Changing a minibinder against a YcdB/YcdC domain-containing protein

The target is a YcdB/YcdC domain-containing protein from Bacillus spizizenii, possibly a single domain of it.

Target sequence: KRGSVPLKAALSFLDQRNNRQCSTEECQRIALQFLYALYPRAAEFFRANPVRIDERGRVRNHFSVWYKGVPLRFGAARIIVNPETGMIDAFMAPDVDPEQLETINHRPDVSAEEAKETFLAAFDVKLEWQPDFTAGSDQHYKLVYKPVYPSYIDAHIRKKKRM

Starting binder sequence: DDEDEAFDALADLLDQPVSPEERADVREKAERIMARFGLPDGVIFWIQFRDADGNLYRFVLRRRRRR

A model of the two together, with the target as the first chain:
């Protein structure tokens, strides 16, 4: 099954010609229109972040995905609009399906306090010889304590066990 | 930040037109970049530009879905 993003409709948008200079605000509006072509429900999920101007003077738009007040990791759409032409020069976008997101339980079963306790209980340090890449250090090793910890704590699965 | 780095690395890889003969190699390099930065399956990357003769070139990638 293809992804949730209606790429065919978005490609039709990219074929539109807009061969005139555009202000930064116009470039942002163009990017937003393209975002709605990619994600018809974008108004429900995306937040516009401040635009940035790249080294070539192009307008870099950044739109983050937020669902039920929580941001999606790797959920941002990035859209570069060329102010000389009003054309989209590049974009990178997540394959996000709002209908699939709506099937997910958004309420944690694990409190933030419980999650912190689980993290601290799993946190450790272990000795390791690590290469020392400082100037002049050519393959010398130094003895370090390397932190060991979980990359996340699941918000729906408790890890505590009875003793 | 990591997503910005991934976007910039992909744009650097694709800052010139890609011939049909190069497409498989370029796609493989792009997949390595996306994997290095931990981008999820299905991420879409698109770039377009004009060459010196005014021709419009487009290149689109969708990160492969695991099955």
């Amino acid at each position: 099954k293809r992804g949730s993003v209606p790429l065919k409709a978005a490609l039709s948008f990219l074929d539109q010609r807009n061969n005139r200079q555009c202000s930064t605000e116009e470039c942002q509006r163009i990017a937003l229109q393209f975002l709605y072509a990619l994600y018809p429900r974008a108004a429900e999920f995306f937040r516009a972040n401040p635009v940035r101007i790249d080294e070539r003077g192009r307008v870099r738009n950044h739109f983050s995905v937020w669902y039920k007040g929580v941001p999606l990791r790797f959920g941002a759409a990035r859209i570069i609009v060329n102010p000389e032409t009003g054309m989209i020069d590049a974009f990178m976008a997540p394959d996000v399906d709002p209908e699939q997101l709506e099937t997910i339980n958004h309420r944690p079963d694990v409190s933030a306090e419980e999650a912190k306790e689980t993290f601290l209980a799993a946190f450790d340090v272990k000795l390791e010889w690590q290469p020392d890449f400082t100037a002049g250090s050519d393959q010398h090793y130094k003895l370090v304590y390397k932190p060991v910890y979980p990359s996340y704590i699941d918000a729906h699965i408790r890890k505590k066990k009875r003793m | 930040d990591d997503e910005d780095e991934a976007f910039d690395a992909l744009a650097d890889l694709l800052d010139q037109p890609v011939s049909p003969e190069e497409r498989a190699d370029v796609r493989e390099k792009a997949e390595r970049i996306m994997a290095r930065f931990g981008l999820p399956d299905g991420v879409i990357f698109w770039i377009q530009f004009r060459d010196a003769d005014g021709n419009l070139y487009r290149f689109v990638l969708r990160r492969r879905r695991r099955r």

All structures and binding outcomes here are computational estimates, and none has been measured.

The binder's V43, in its first strand, rests against the target's M92. What happens if V43A shortens it? The prediction is a large loss, and the variant has no reliable bound position. Alanine lacks the branch that fills space beside the methionine and favors a strand, and either may matter here.

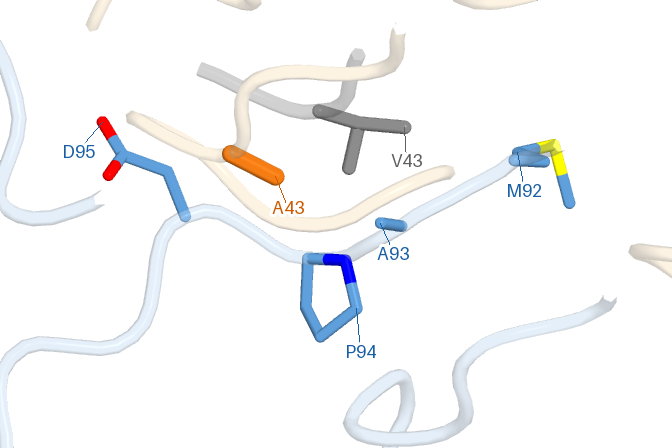
V43A near target M92, A93, P94 and D95, with the variant overlaid on the earlier pose, the old side chain gray, the new one orange and target residues blue. Only one of the repeated predictions is pictured each time, with dashes for its possible hydrogen bonds; the discussion ignores those that don't recur across predictions.

In the binder's first helix, F7 nestles among the target's R60, R78, I80, A90, F91 and M92, while the binder's loop residue R65 has no lasting contact. How do F7Y and R65A fare together? They come out far behind the starting design in the prediction, with no dependable placement on the target. The many neighbors of F7 make it the natural suspect, but this pair cannot separate the two changes.

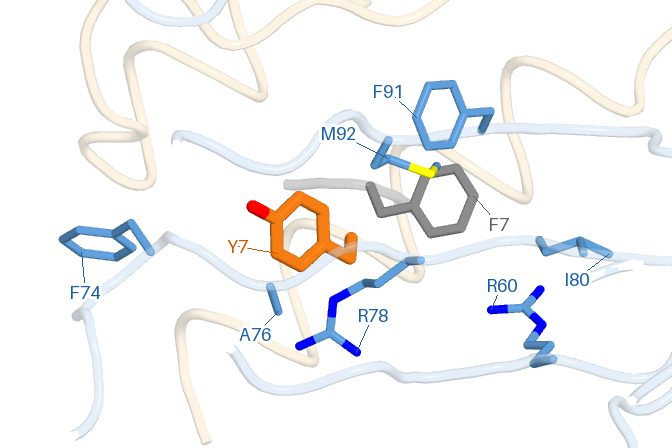
F7Y with target R60, F74, A76, R78, I80, F91 and M92.

What does F7Y do alone, adding just a hydroxyl to that same ring? It is computed to be strongly unfavorable. Again no convincing complex forms, so the tyrosine is enough to cause a loss without R65A. The ring lies among nonpolar groups and arginine side chains, where a hydroxyl probably lacks either room or a suitable hydrogen-bond partner.

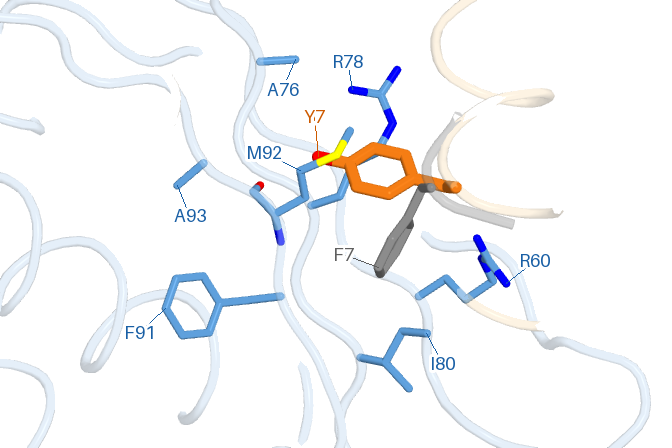
F7Y overlaid on the earlier pose, with target R60, A76, R78, I80, F91, M92 and A93.

Back on the binder's first strand, F45 leans on the target's M92. How does a small, charged side chain serve there, in F45D? This change is expected to reduce affinity, and the model cannot place the variant with confidence. Aspartate offers a methionine little nonpolar surface and is a poor strand former, so it may weaken both the contact and the binder's own fold.

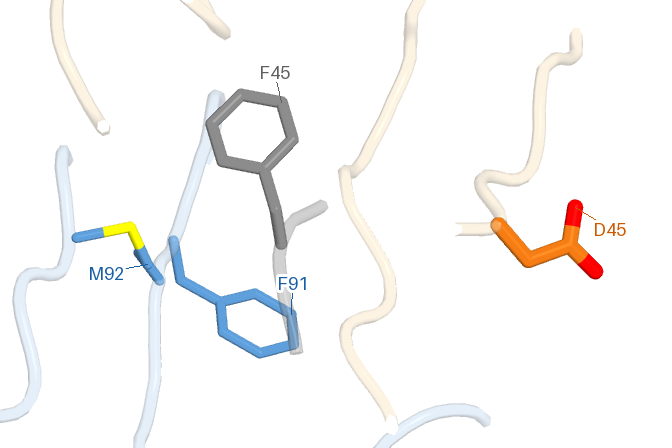
F45D overlaid on the earlier pose, beside target F91 and M92.

Return to the binder's F7, in its hollow between the target's arginines and I80, A90, F91 and M92. What about the larger ring of F7W? A large loss is predicted, with no well-defined binding arrangement. Tyrosine and tryptophan both add bulk and a polar group, which suggests that this hollow closely fits a plain phenyl ring.

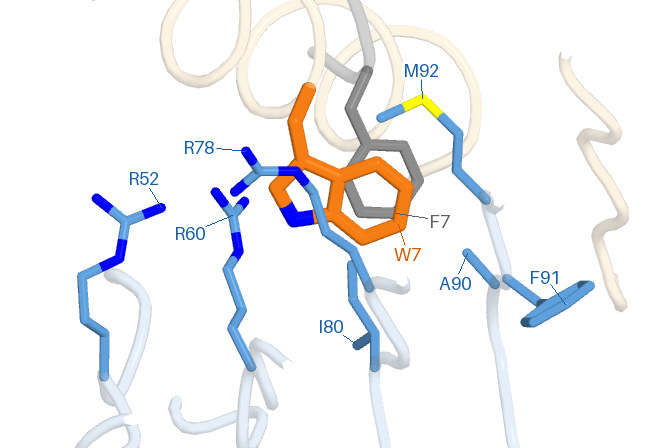
F7W with target R52, R60, R78, I80, A90, F91 and M92.

The binder's V43 touches the target's M92, and I47, farther along the strand, touches the target's A90. Where do V43T and I47V take the design? The pair is computed to be favorable, and this variant becomes the best design so far. T43 still meets M92 and V47 still meets A90, so the contacts do not explain the gain, and neither change can claim it alone. Threonine does keep the branched shape that alanine lacked, which may be what position 43 needs.

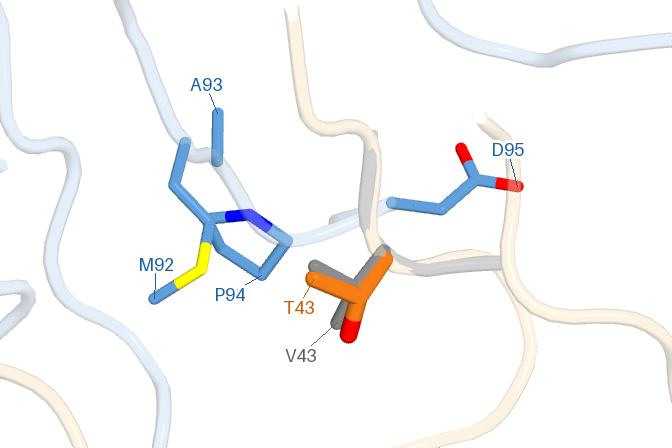
V43T beside target M92, A93, P94 and D95.

The binder's W46 lies against the target's helical L11 and L14 and its strand residue F91, with which it also shares a backbone hydrogen bond. What follows from the smaller ring of W46F? The variant comes out ahead in the prediction, and F46 is carried forward with T43 and V47. Phenylalanine keeps the same partners and the backbone bond, although elsewhere a salt bridge from the binder's D1 to the target's R78 disappears. A compact ring with no polar atom may simply sit more comfortably in this greasy patch.

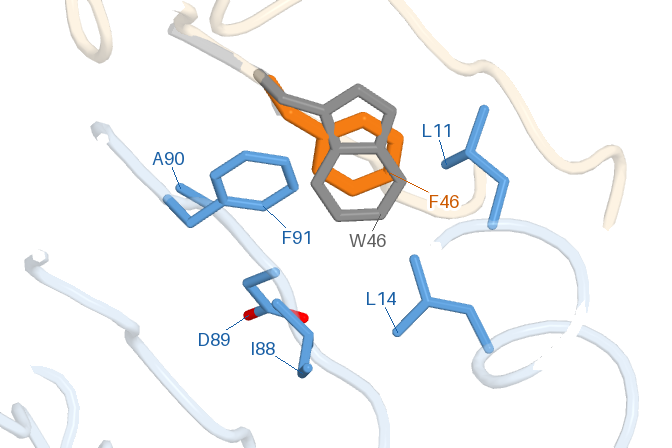
W46F with target L11, L14, I88, D89, A90 and F91.

In the best design so far, D4 of the binder's first helix forms salt bridges with the target's R52, R60 and R78. What if D4Y puts an aromatic ring there? Affinity is expected to fall sharply, and no trustworthy bound structure emerges. Tyrosine can stack against arginine, but it cannot balance a cluster of positive charges as a carboxylate does, and its bulk may crowd them too.

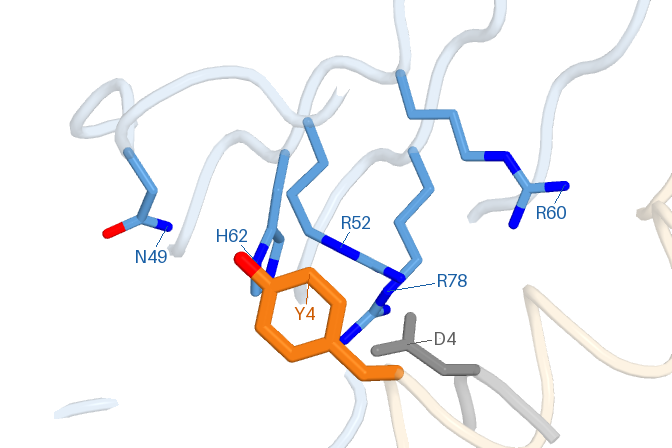
D4Y with target N49, R52, R60, H62 and R78.

F37, in the binder's second helix, makes no regular contact with the target. Does F37H make a difference? It brings a predicted gain and joins the best design so far. H37 also stays clear of the target, but the binder's D1 regains its salt bridge with the target's R78, while the binder's F45 loses touch with the target's M92. The effect is presumably indirect, perhaps a small shift in how the binder's helix and strands settle together.

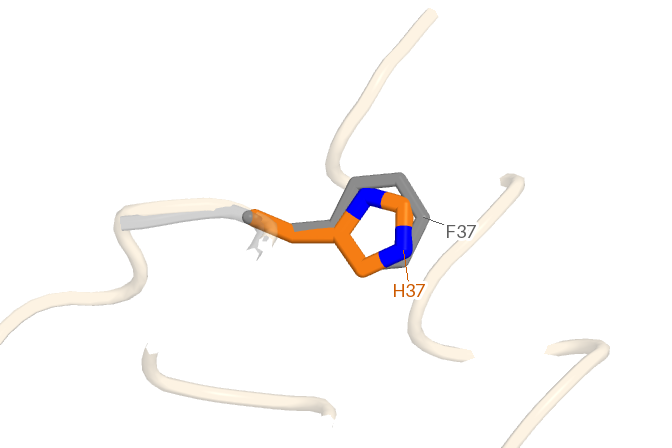
F37H, with no target residue near enough to be drawn.

The binder's Q48, on the first strand, touches the target's M87, hydrogen bonds to the backbone of I88 and pairs backbone to backbone with D89. What comes of Q48N, the same amide on a shorter arm? It is computed to be unfavorable. N48 keeps the hydrogen bonds but no longer reaches M87, and although the binder's F45 now meets the target's M92 and its F46 meets the target's F34, these do not compensate. Glutamine's extra length probably lets it bond and pack at once.

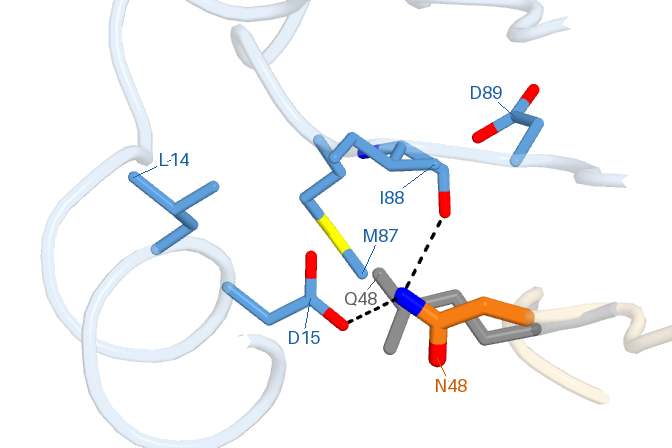
Q48N with target L14, D15, M87, I88 and D89.

A9 sits in the binder's first helix without a consistent partner on the target. What does the added negative charge of A9E do? The prediction is essentially unchanged, so A9 stays. E9 finds no partner either, suggesting that an acid helps little unless it is placed within reach of the target's arginines.

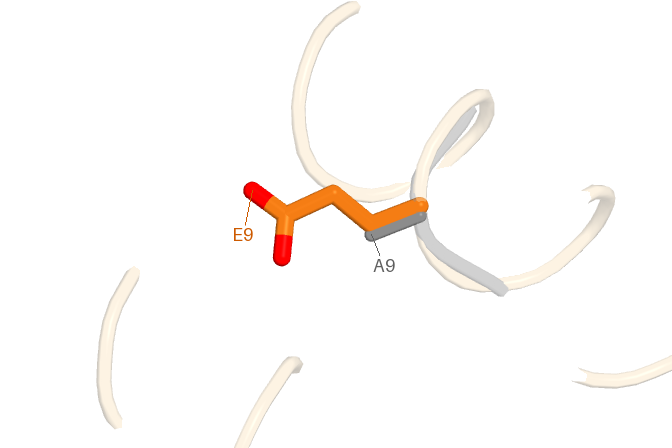
A9E, with no target residue close enough to show.

The binder's loop residue R65 now just grazes the target's G3. How does R65Q, which removes its charge, compare? It comes out about level in the prediction and is not kept. Q65 has no persistent contact, so that light touch appears to contribute little.

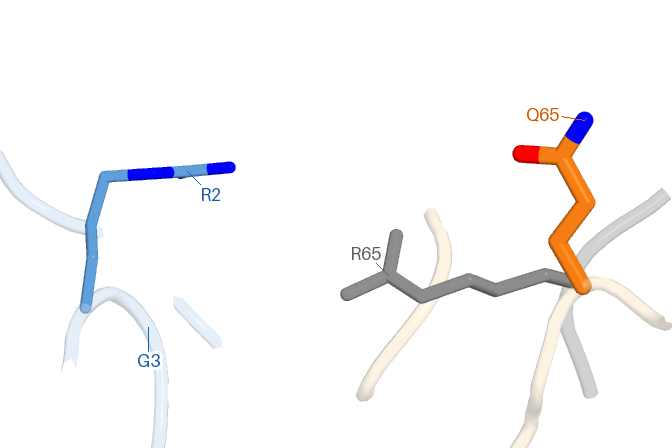
R65Q near target R2 and G3.

The binder's D12, in the first helix, has no stable target contact, whereas its Q48 engages the target's M87, I88 and D89. What happens when D12R accompanies Q48N? The result is a large predicted loss, with the binder's position left uncertain. Q48N alone cost less, so D12R seems to add harm, at least in this combination. A new positive charge on the helix that faces the target's arginines could be repelled.

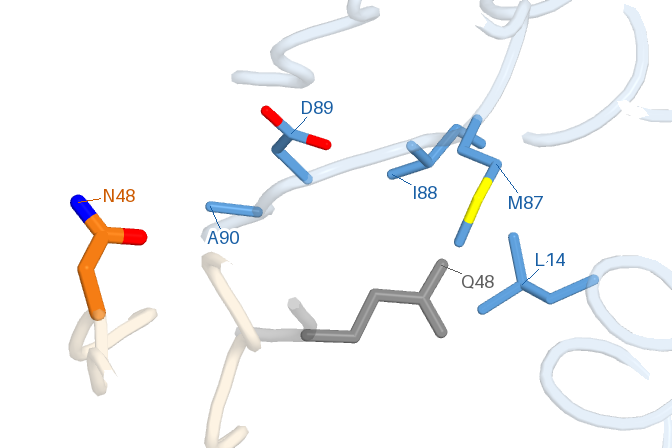
Q48N overlaid on the earlier pose, with target L14, M87, I88, D89 and A90.

On the binder's second strand, R62 forms a salt bridge with the target's D95. Suppose R62E reverses that charge while Q48L replaces the amide beside the target's M87, I88 and D89: what then? This variant falls far behind in the prediction. L48 merely rests on D89, without the earlier hydrogen bonds or the M87 contact, and E62 has no partner. The binder's F46 also leaves the target's L11, though its F45 regains the target's M92. Both changes remove polar interactions, so either could be responsible.

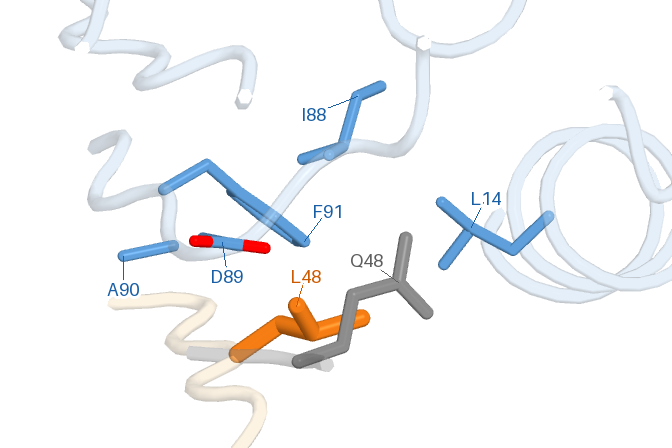
Q48L, with the old binder overlaid on the new pose, beside target L14, I88, D89, A90 and F91.

The binder's I44, on the first strand, contacts the target's V5 and F91 and makes a backbone hydrogen bond with A93. How does I44R fare alongside Q48P, at the glutamine that bonds to the target's I88 and D89? Together they are expected to reduce affinity greatly. R44 keeps V5 and A93 and gains a salt bridge with D95, but gives up F91. P48 lies against the target's L14 and I88 with its hydrogen bonds gone, and the binder's F46 loses the target's L11.

Elsewhere, the binder's D12 and D15 form salt bridges with the target's R56, and its F45 reaches the target's A90. Proline has no backbone NH to donate, so disrupted strand pairing and lost nonpolar packing plausibly outweigh these additions, though the two changes cannot be weighed separately.

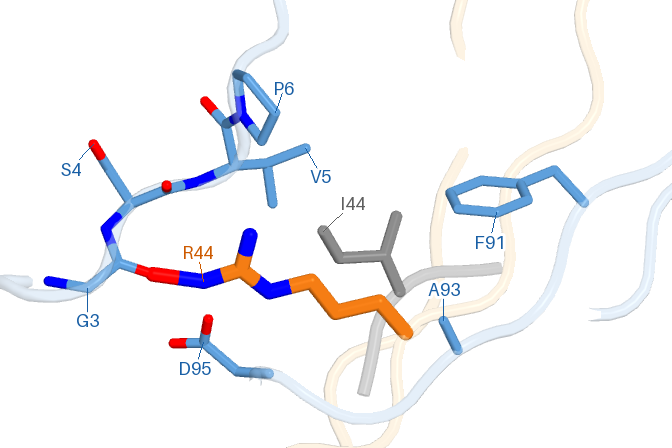
I44R with target G3, S4, V5, P6, F91, A93 and D95.

The binder's R58, on the second strand, forms a salt bridge with the target's D15. What results from combining R58K with Q48N, which shortens the side chain touching the target's M87? The pair is computed to be strongly unfavorable. K58 keeps the salt bridge, N48 keeps its hydrogen bonds and lies against D89 instead of M87, and the binder's D15 gains a salt bridge with the target's R56. These contacts hardly explain a loss larger than that of Q48N alone, though lysine may hold the aspartate less well than arginine's broad, flat tip does.

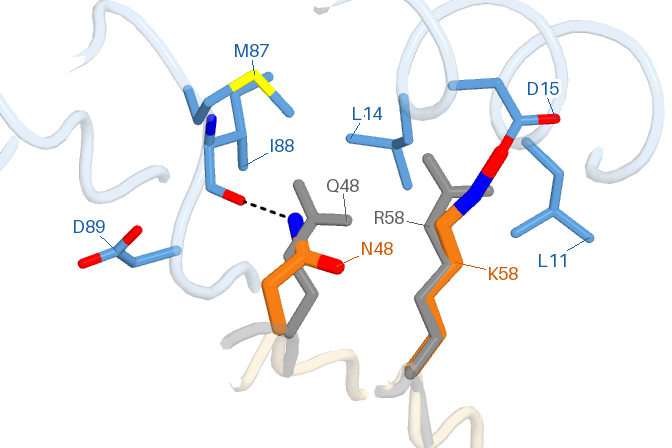
Q48N and R58K with target L11, L14, D15, M87, I88 and D89.

The best design overall carries F37H, V43T, W46F and I47V. It comes out far ahead of the starting design in the prediction, with a confidently modelled interface.

Final binder sequence: DDEDEAFDALADLLDQPVSPEERADVREKAERIMARHGLPDGTIFFVQFRDADGNLYRFVLRRRRRR

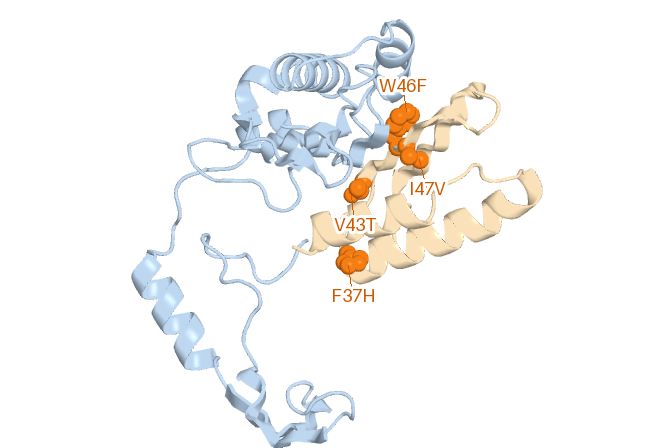
The final complex, with the target pale blue, the binder pale orange and the side chains that differ from the start as orange spheres.

So what does this target want from a binder? The predictions favor a strand that pairs with the target's D89, F91 and A93 through the backbones of binder positions 48, 46 and 44. Along it they favor isoleucine at 44 against the target's V5 and F91, phenylalanine at 46 against L11, L14 and F91, and glutamine at 48, long enough to reach M87 while bonding to I88. Small branched residues suit 43 and 47, where threonine and valine gained as a pair, and histidine at 37 seems to help indirectly.

On the binder's first helix, they favor phenylalanine at 7, with acids at 3, 4 and 8 facing the target's R78 and R60. The binder's R58 and R62 meet the target's D15 and D95 and are worth keeping, although neither was changed alone. Binder positions 9 and 65 tolerated the single changes tried. The predictions argue against larger or more polar rings at 7, tyrosine in place of the acid at 4, alanine at 43, aspartate at 45 and a shorter amide at 48, and they give reason for caution with any change that breaks the pairing between the strands.